Client: The target is a CENP-V/GFA domain-containing protein: MRESHQGSCLCGAVRFRTSGALRGVVYCHCSQCRKQSGHFYAATNVADTDIVIEGTESITWYEASGFARRGFCKTCGSLLFWKAMDQDHISVMAGSFDKPTALEGECHIFVGDKGDYYSIDDGLPQFEKSTPAIPVAE

The starting nanobody, numbered sequentially, is: QVQLVESGGGLVQAGGSLRLSCAASGSTLSIYNIGWYRQAPGKQRDFLAVILTDGRTNYADSVKGRFTISRDNAKNTAYLQMNSLKVEDTAVYYCAAKDTKTLLTKYWGQGTQVTVSS

Predicted complex (target, then binder):
């Protein structure tokens, strides 16, 4: 059964639609994610072939490290995407989706770099760094 | 519309070499980041190598040192040189053209079979 979702940045200049399976939401506590989002970030992913992005001229891509880029709206600053250039899927911030999403949390990564101002109490698996395998949506 | 056609696959003995080609038509390849991937039956598609429009490259750890990605913009073609092939390298190999504005894979080739015999 094909799922369809939509979302955007705050000002609406960047919009997207997804058509297909979405991975569970991964919470990333690394310092880059915290500095960019103002907290840890929460992202799902979707195959490159299963997302359409509109308003691409309003996206700024920032290369903080390696072959990865962080996409945000140049007008309103909304963090939207994370993309490793070596992957055929893209991470999309869960908060950018219009409800309903049916998204559920899956795990926490880079908890060794977690901010000191909050606790993780949701019972989900926690990993000091990245997961040992790519999570499967289901 | 861009079409990508892989060639150069086939049967090769372990330890051997192959060079795969990815020829593009319908647009110039020079405006895309180019990736090579492979997929064995029943497995997920694996990343192998990427070459950016500025010439920077990256490789999966499993092929680093054995595989080399390159492109020839004058021939509108990208290449994957594969050396020291192993039986576990057996798969269908795909090239991909990646949009530089969205960073998404926009076009996939149809694939070429590589079979490595022991």
């Amino acid at each position: 059964m094909r799922e369809s979702h939509q979302g955007s940045c705050l000002c609406g200049a960047v919009r997207f639609r997804t058509s297909g399976a979405l991975r569970g939401v991964v919470y990333c506590h690394c310092s880059q994610c915290r500095k960019q989002s103002g907290h840890f970030y929460a992202a799902t992913n979707v195959a490159d072939t299963d997302i359409v992005i509109e308003g691409t001229e309003s996206i700024t891509w920032y290369e903080a490290s390696g072959f990865a880029r962080r996409g945000f709206c140049k007008t309103c600053g909304s963090l939207l995407f994370w993309k490793a250039m070596d992957q055929d899927h893209i991470s999309v911030m869960a908060g950018s989706f219009d409800k309903p999403t049916a998204l559920e949390g899956e795990c926490h990564i880079f908890v060794g770099d977690k901010g000191d101002y909050y606790s993780i109490d949701d019972g989900l698996p926690q990993f000091e760094k990245s997961t040992p395998a790519i999570p499967v949506a289901e | 519309q861009v079409q990508l056609v892989e060639s150069g696959g086939g049967l090769v003995q372990a330890g051997g070499s192959l060079r795969l080609s990815c020829a593009a038509s319908g647009s110039t390849l020079s405006i895309y980041n180019i990736g090579w991937y492979r997929q064995a039956p029943g497995k997920q598609r694996d990343f192998l190598a990427v070459i950016l429009t500025d010439g920077r490259t990256n490789y999966a750890d499993s092929v680093k040192g054995r595989f080399t990605i390159s492109r020839d913009n004058a021939k509108n073609t990208a290449y994957l040189q594969m050396n020291s092939l192993k039986v576990e390298d057996t798969a269908v190999y795909y090239c991909a053209a990646k949009d530089t504005k969205t960073l998404l894979t926009k076009y996939w080739g149809q694939g070429t079979q590589v079979t490595v015999s022991s």

Consultant: Every structure and binding effect here is a computational prediction, not a measurement.

Client: Does N58Y/T102I/L104K sacrifice binding strength?

Consultant: Yes, predicted strength falls sharply, and no reliable pose emerges. In the parent, CDR2's N58 rests against target F67, while CDR3's T102 touches target T56 and L104 nestles among target D48, I51, I53 and I90. Lysine may be unwelcome among those isoleucines, but the mutations cannot be judged separately.

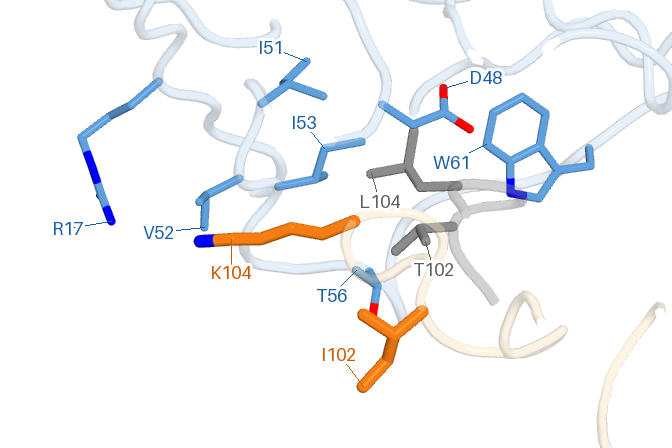
L104K and T102I are overlaid on the parent's pose near target D48, I53 and T56, with old side chains gray, new ones orange and target residues blue. These views use one predicted model apiece and draw its polar contacts as dashes; some don't hold up in repeat predictions, and the text doesn't count them.

Client: Is it correct that T57G/L103F/L104V outperforms the parent?

Consultant: No, it is predicted to do far worse, with no convincing placement. Binder T57 only grazes target F67, but L103 lies against target W61, R69, K83 and M85. Reshaping both CDR3 leucines plausibly spoils their fit.

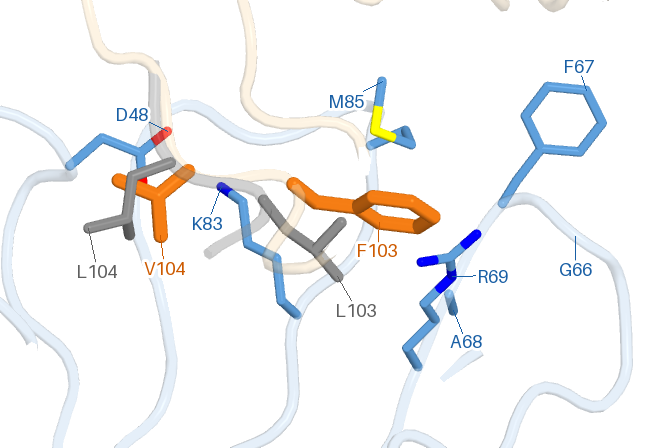
L103F and L104V are shown with target D48, R69, K83 and M85.

Client: Imagine a version differing only by N58K/T102S/L103F. How would its affinity compare?

Consultant: Predicted affinity is much lower, and the pose is uncertain. All three positions touch the target in the parent. L103F recurs from the previous step, making it a suspect, though it is never alone.

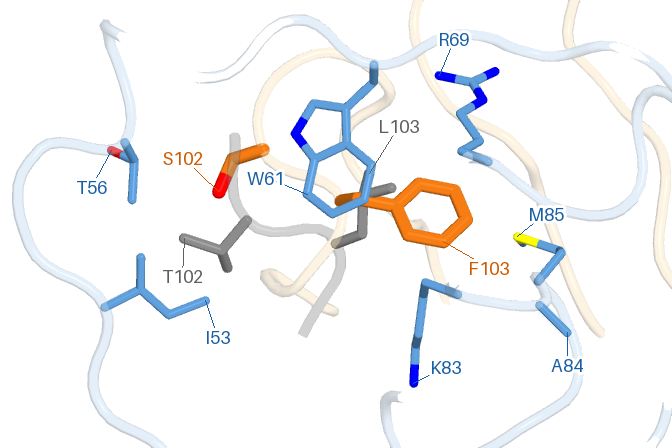
L103F and T102S are shown with target T56, W61, R69 and M85.

Client: Does K98I/T102S/L103Y cost binding strength?

Consultant: No, predicted strength improves, and this becomes the parent. In CDR3, position 98 trades a hydrogen bond to target Q87's backbone for nonpolar packing on M85, and position 102 shifts from target T56 to W61. Y103 hydrogen-bonds to target E63, R69 and the K83 backbone, and packs against F67, A68, R69, K83 and M85.

Binder N33 and V50 also reach M85, and framework Y37 takes over the bond to Q87. Better coverage of the greasy methionine may help, but the credit remains shared.

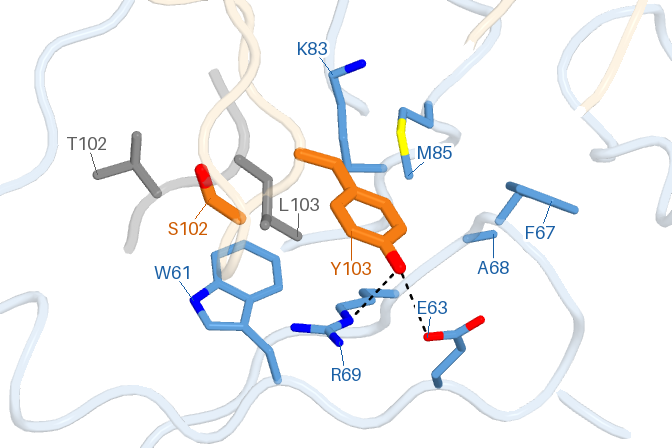
L103Y and T102S are shown with target W61, E63, R69 and M85.

Client: Would you say N33D/S102G/L104F outperforms the new parent?

Consultant: No, it is modelled as far weaker, without a dependable pose. Aspartate could put a charge beside target M85, glycine removes the side chain touching W61, and phenylalanine may crowd the space by D48, K83 and I90. Any could be responsible.

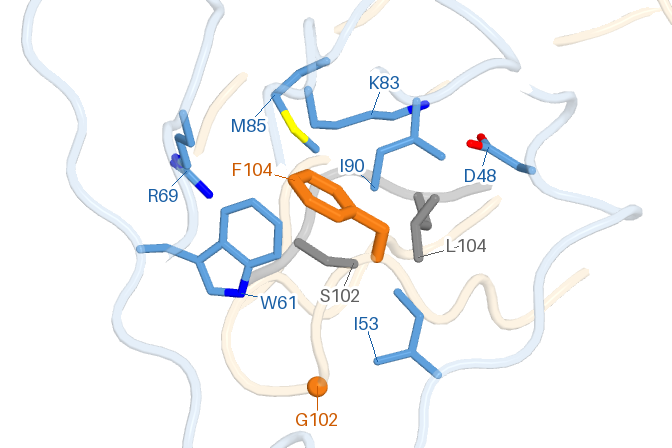
L104F and S102G are shown with target D48, W61, K83 and I90.

Client: Suppose the only difference is T57R/Y103I. How does affinity compare?

Consultant: Expected affinity is far lower, with no settled pose. Isoleucine cannot make Y103's side-chain hydrogen bonds, and its branching near the backbone may fit poorly. Arginine also adds bulk and charge near target F67, so the cause is unclear.

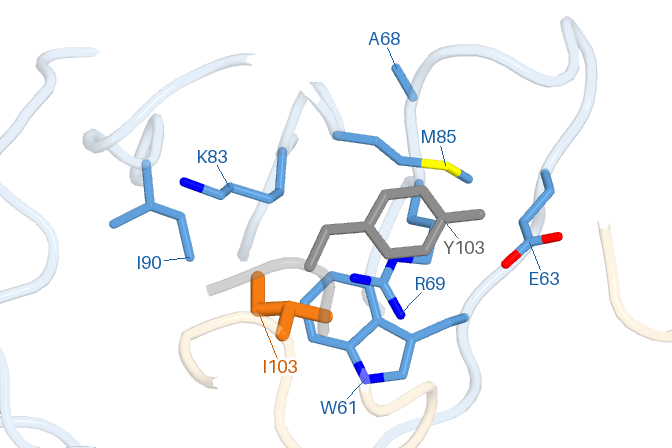
Y103I is shown with target E63, R69, K83 and M85.

Client: Does Y103L alone sacrifice strength?

Consultant: No, predicted strength is preserved, and the parent stays. Leucine loses the hydrogen bonds to target E63 and R69 but still packs on A68, R69, K83 and M85 and bonds to K83's backbone. Tyrosine's hydroxyl thus seems dispensable, suggesting the earlier gain owes more to K98I, T102S or both.

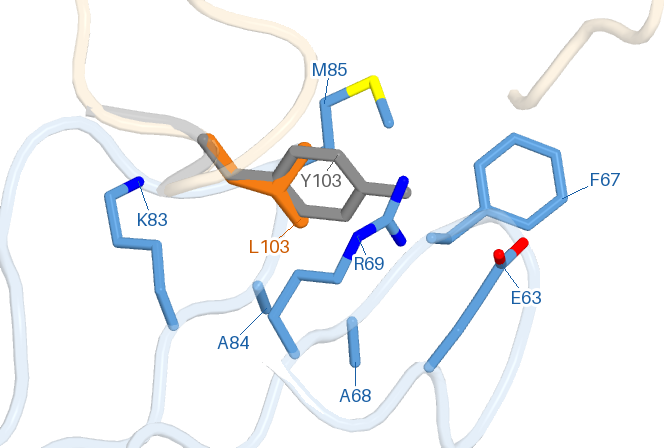
Y103L is shown with target E63, R69, K83 and M85.

Client: Is it correct that T57V/Y59I beats the parent?

Consultant: No, predicted performance is on par, so neither is kept. Both sit in CDR2, where position 57 still just brushes target F67 and position 59 makes no lasting contact. Binder Y37 gains a bond to target M85's backbone, while V50 loses touch with F67.

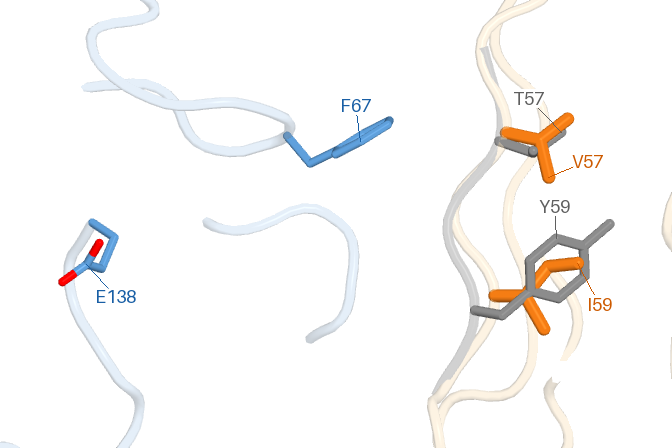
T57V and Y59I are shown with target F67 and E138.

Client: Picture the parent with only K101Y. What happens to affinity?

Consultant: Predicted affinity is lower. This CDR3 position keeps its backbone hydrogen bond to target R69, and tyrosine adds packing on W61. The contacts don't explain the loss.

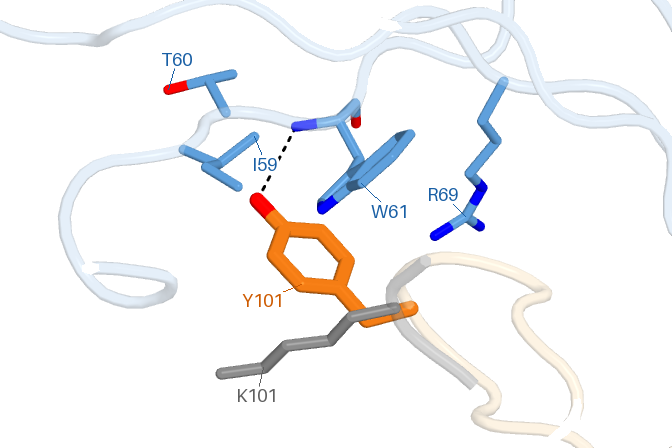
K101Y is shown with target W61 and R69.

Client: Does Y103P give up binding strength?

Consultant: Yes, a great deal in the prediction, and no trustworthy pose remains. Proline lacks an amide hydrogen and constrains the loop, so it probably disrupts the backbone bond to target K83 and the packing that tyrosine and leucine share.

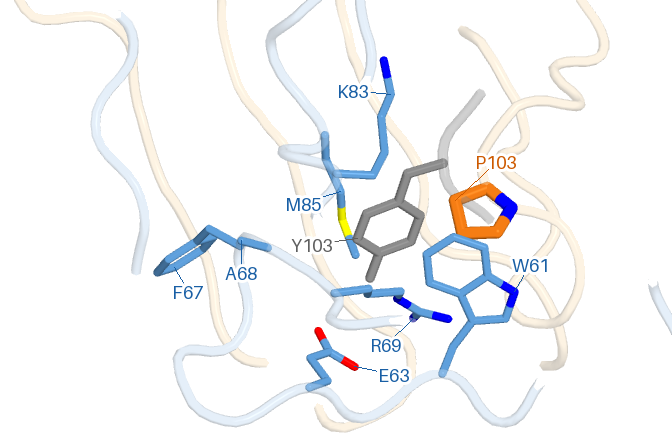
Y103P is shown with target E63, R69, K83 and M85.

Client: Is it fair to say N58K/K101I outperforms the parent?

Consultant: Yes, it is predicted to, and both mutations carry forward. K58 still rests on target F67 and adds a salt bridge to D86. I101 packs on target W61 and retains the backbone bond to R69, while binder Y37 gains a bond to target D88's backbone.

Tyrosine at 101 also reaches W61 yet fares worse, so that contact alone is insufficient. The salt bridge is a plausible contributor, though neither mutation is isolated.

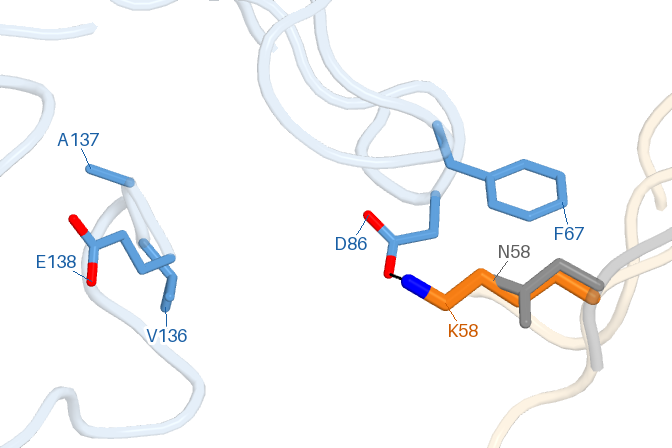
N58K is shown with target F67 and D86.

Client: Imagine adding just V50W/Y103S. How would affinity compare?

Consultant: Computed affinity is far lower, with no credible pose. CDR2's V50 fits against target F67 and M85, where tryptophan may be too large, and serine probably leaves much of Y103's space empty.

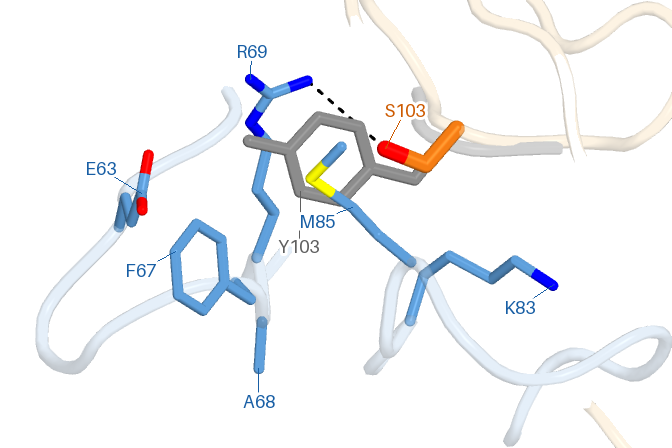
Y103S is shown with target E63, F67, R69 and M85.

Client: Does L52T sacrifice strength?

Consultant: No, predicted strength improves, giving a new parent. Leucine at this CDR2 position touches target F67 and M85, whereas threonine touches only M85. The smaller, more polar side chain may ease crowding, but the contacts alone don't account for the gain.

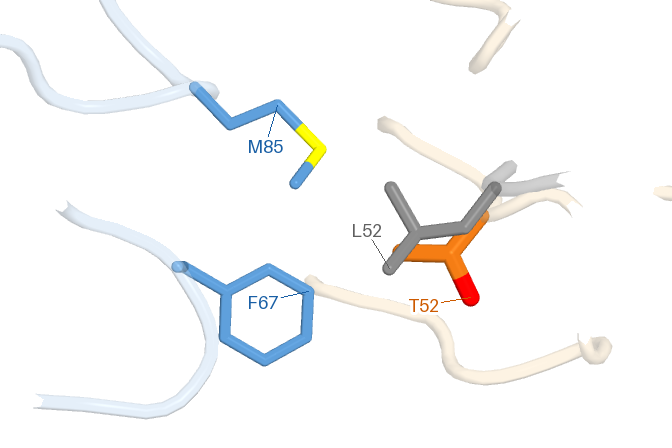
L52T is shown with target F67 and M85.

Client: Is it correct that K58R outperforms this parent?

Consultant: No, the two are predicted to be level, and lysine stays. Arginine likewise packs on target F67 and pairs with D86, so either long, positive side chain seems to serve.

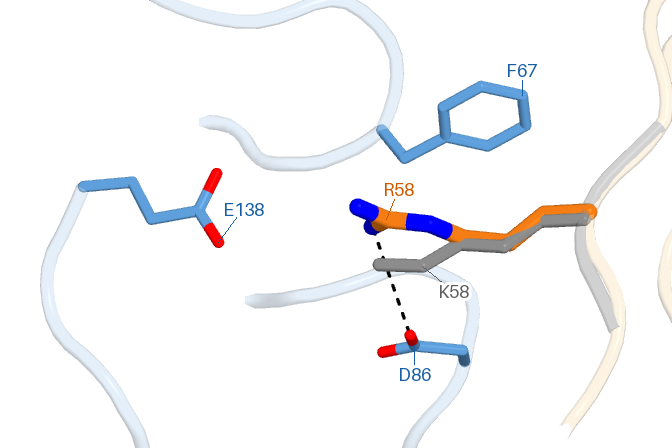
K58R is shown with target F67 and D86.

Client: And a version differing only by R56Q?

Consultant: Predicted affinity is roughly unchanged, so the parent stands. CDR2's R56 hydrogen-bonds to the backbone of target G66, while glutamine merely skims F67. That bond apparently contributes little.

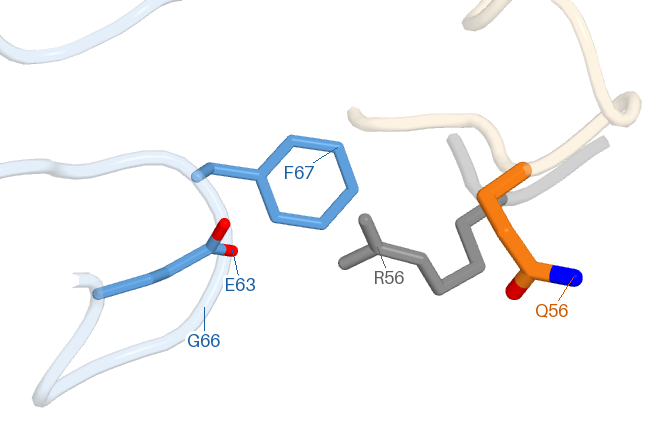
R56Q is shown with target G66 and F67.

Client: Does T52L/K58W cost strength?

Consultant: Yes, predicted strength drops. L52 regains target F67, and W58 packs there too but cannot form the salt bridge to D86. Binder V50 loses F67, and framework R45 loses its salt bridge to target D88. Undoing L52T could itself explain a decline, so tryptophan's share is uncertain.

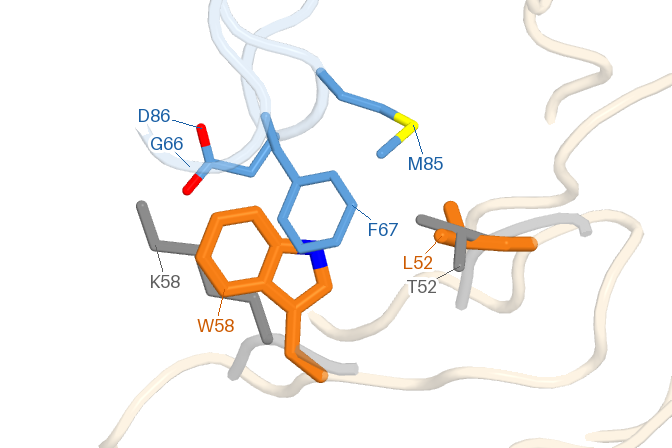
K58W and T52L are shown with target F67, M85 and D86.

Client: Which design comes out best?

Consultant: The one carrying L52T/N58K/K98I/K101I/T102S/L103Y, predicted to bind far better than the start, with a confidently modelled interface: QVQLVESGGGLVQAGGSLRLSCAASGSTLSIYNIGWYRQAPGKQRDFLAVITTDGRTKYADSVKGRFTISRDNAKNTAYLQMNSLKVEDTAVYYCAAIDTISYLTKYWGQGTQVTVSS

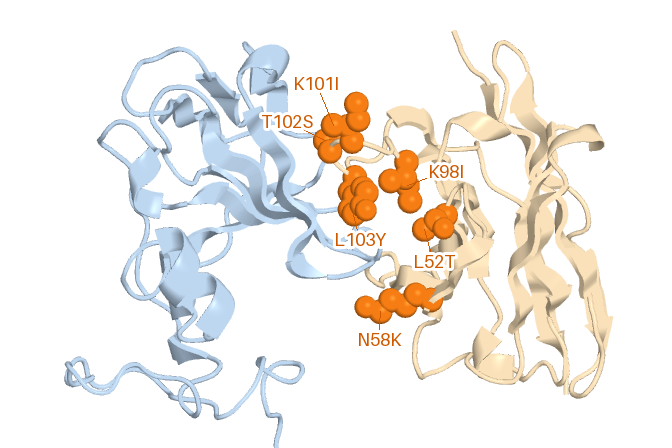
The final complex shows the target pale blue, the binder pale orange and side chains that differ from the start as orange spheres.

Client: What does this target want from a binder?

Consultant: The predictions favor a closely fitted CDR3. Position 103 takes tyrosine or leucine against target R69, K83 and M85, with a backbone bond to K83. The favored design has L104 beside target I90, T105 bonding to D48, and I101 and a small S102 against W61, with the backbones of 100 and 101 bonding to R69.

Around target M85, they favor modest, uncharged side chains: binder N33, V50, T52 and I98. Target D86 suits lysine or arginine at 58, alongside framework F47, while binder Y37, R45 and W108 meet target D88. Positions 56, 57 and 59 look more forgiving.

The clearest things to avoid are proline at 103 and tyrosine at 101. Phenylalanine, isoleucine or serine at 103, replacements for L104, and tryptophan at 50 or 58 also look risky, though the predictions disfavor them only in combination with other mutations.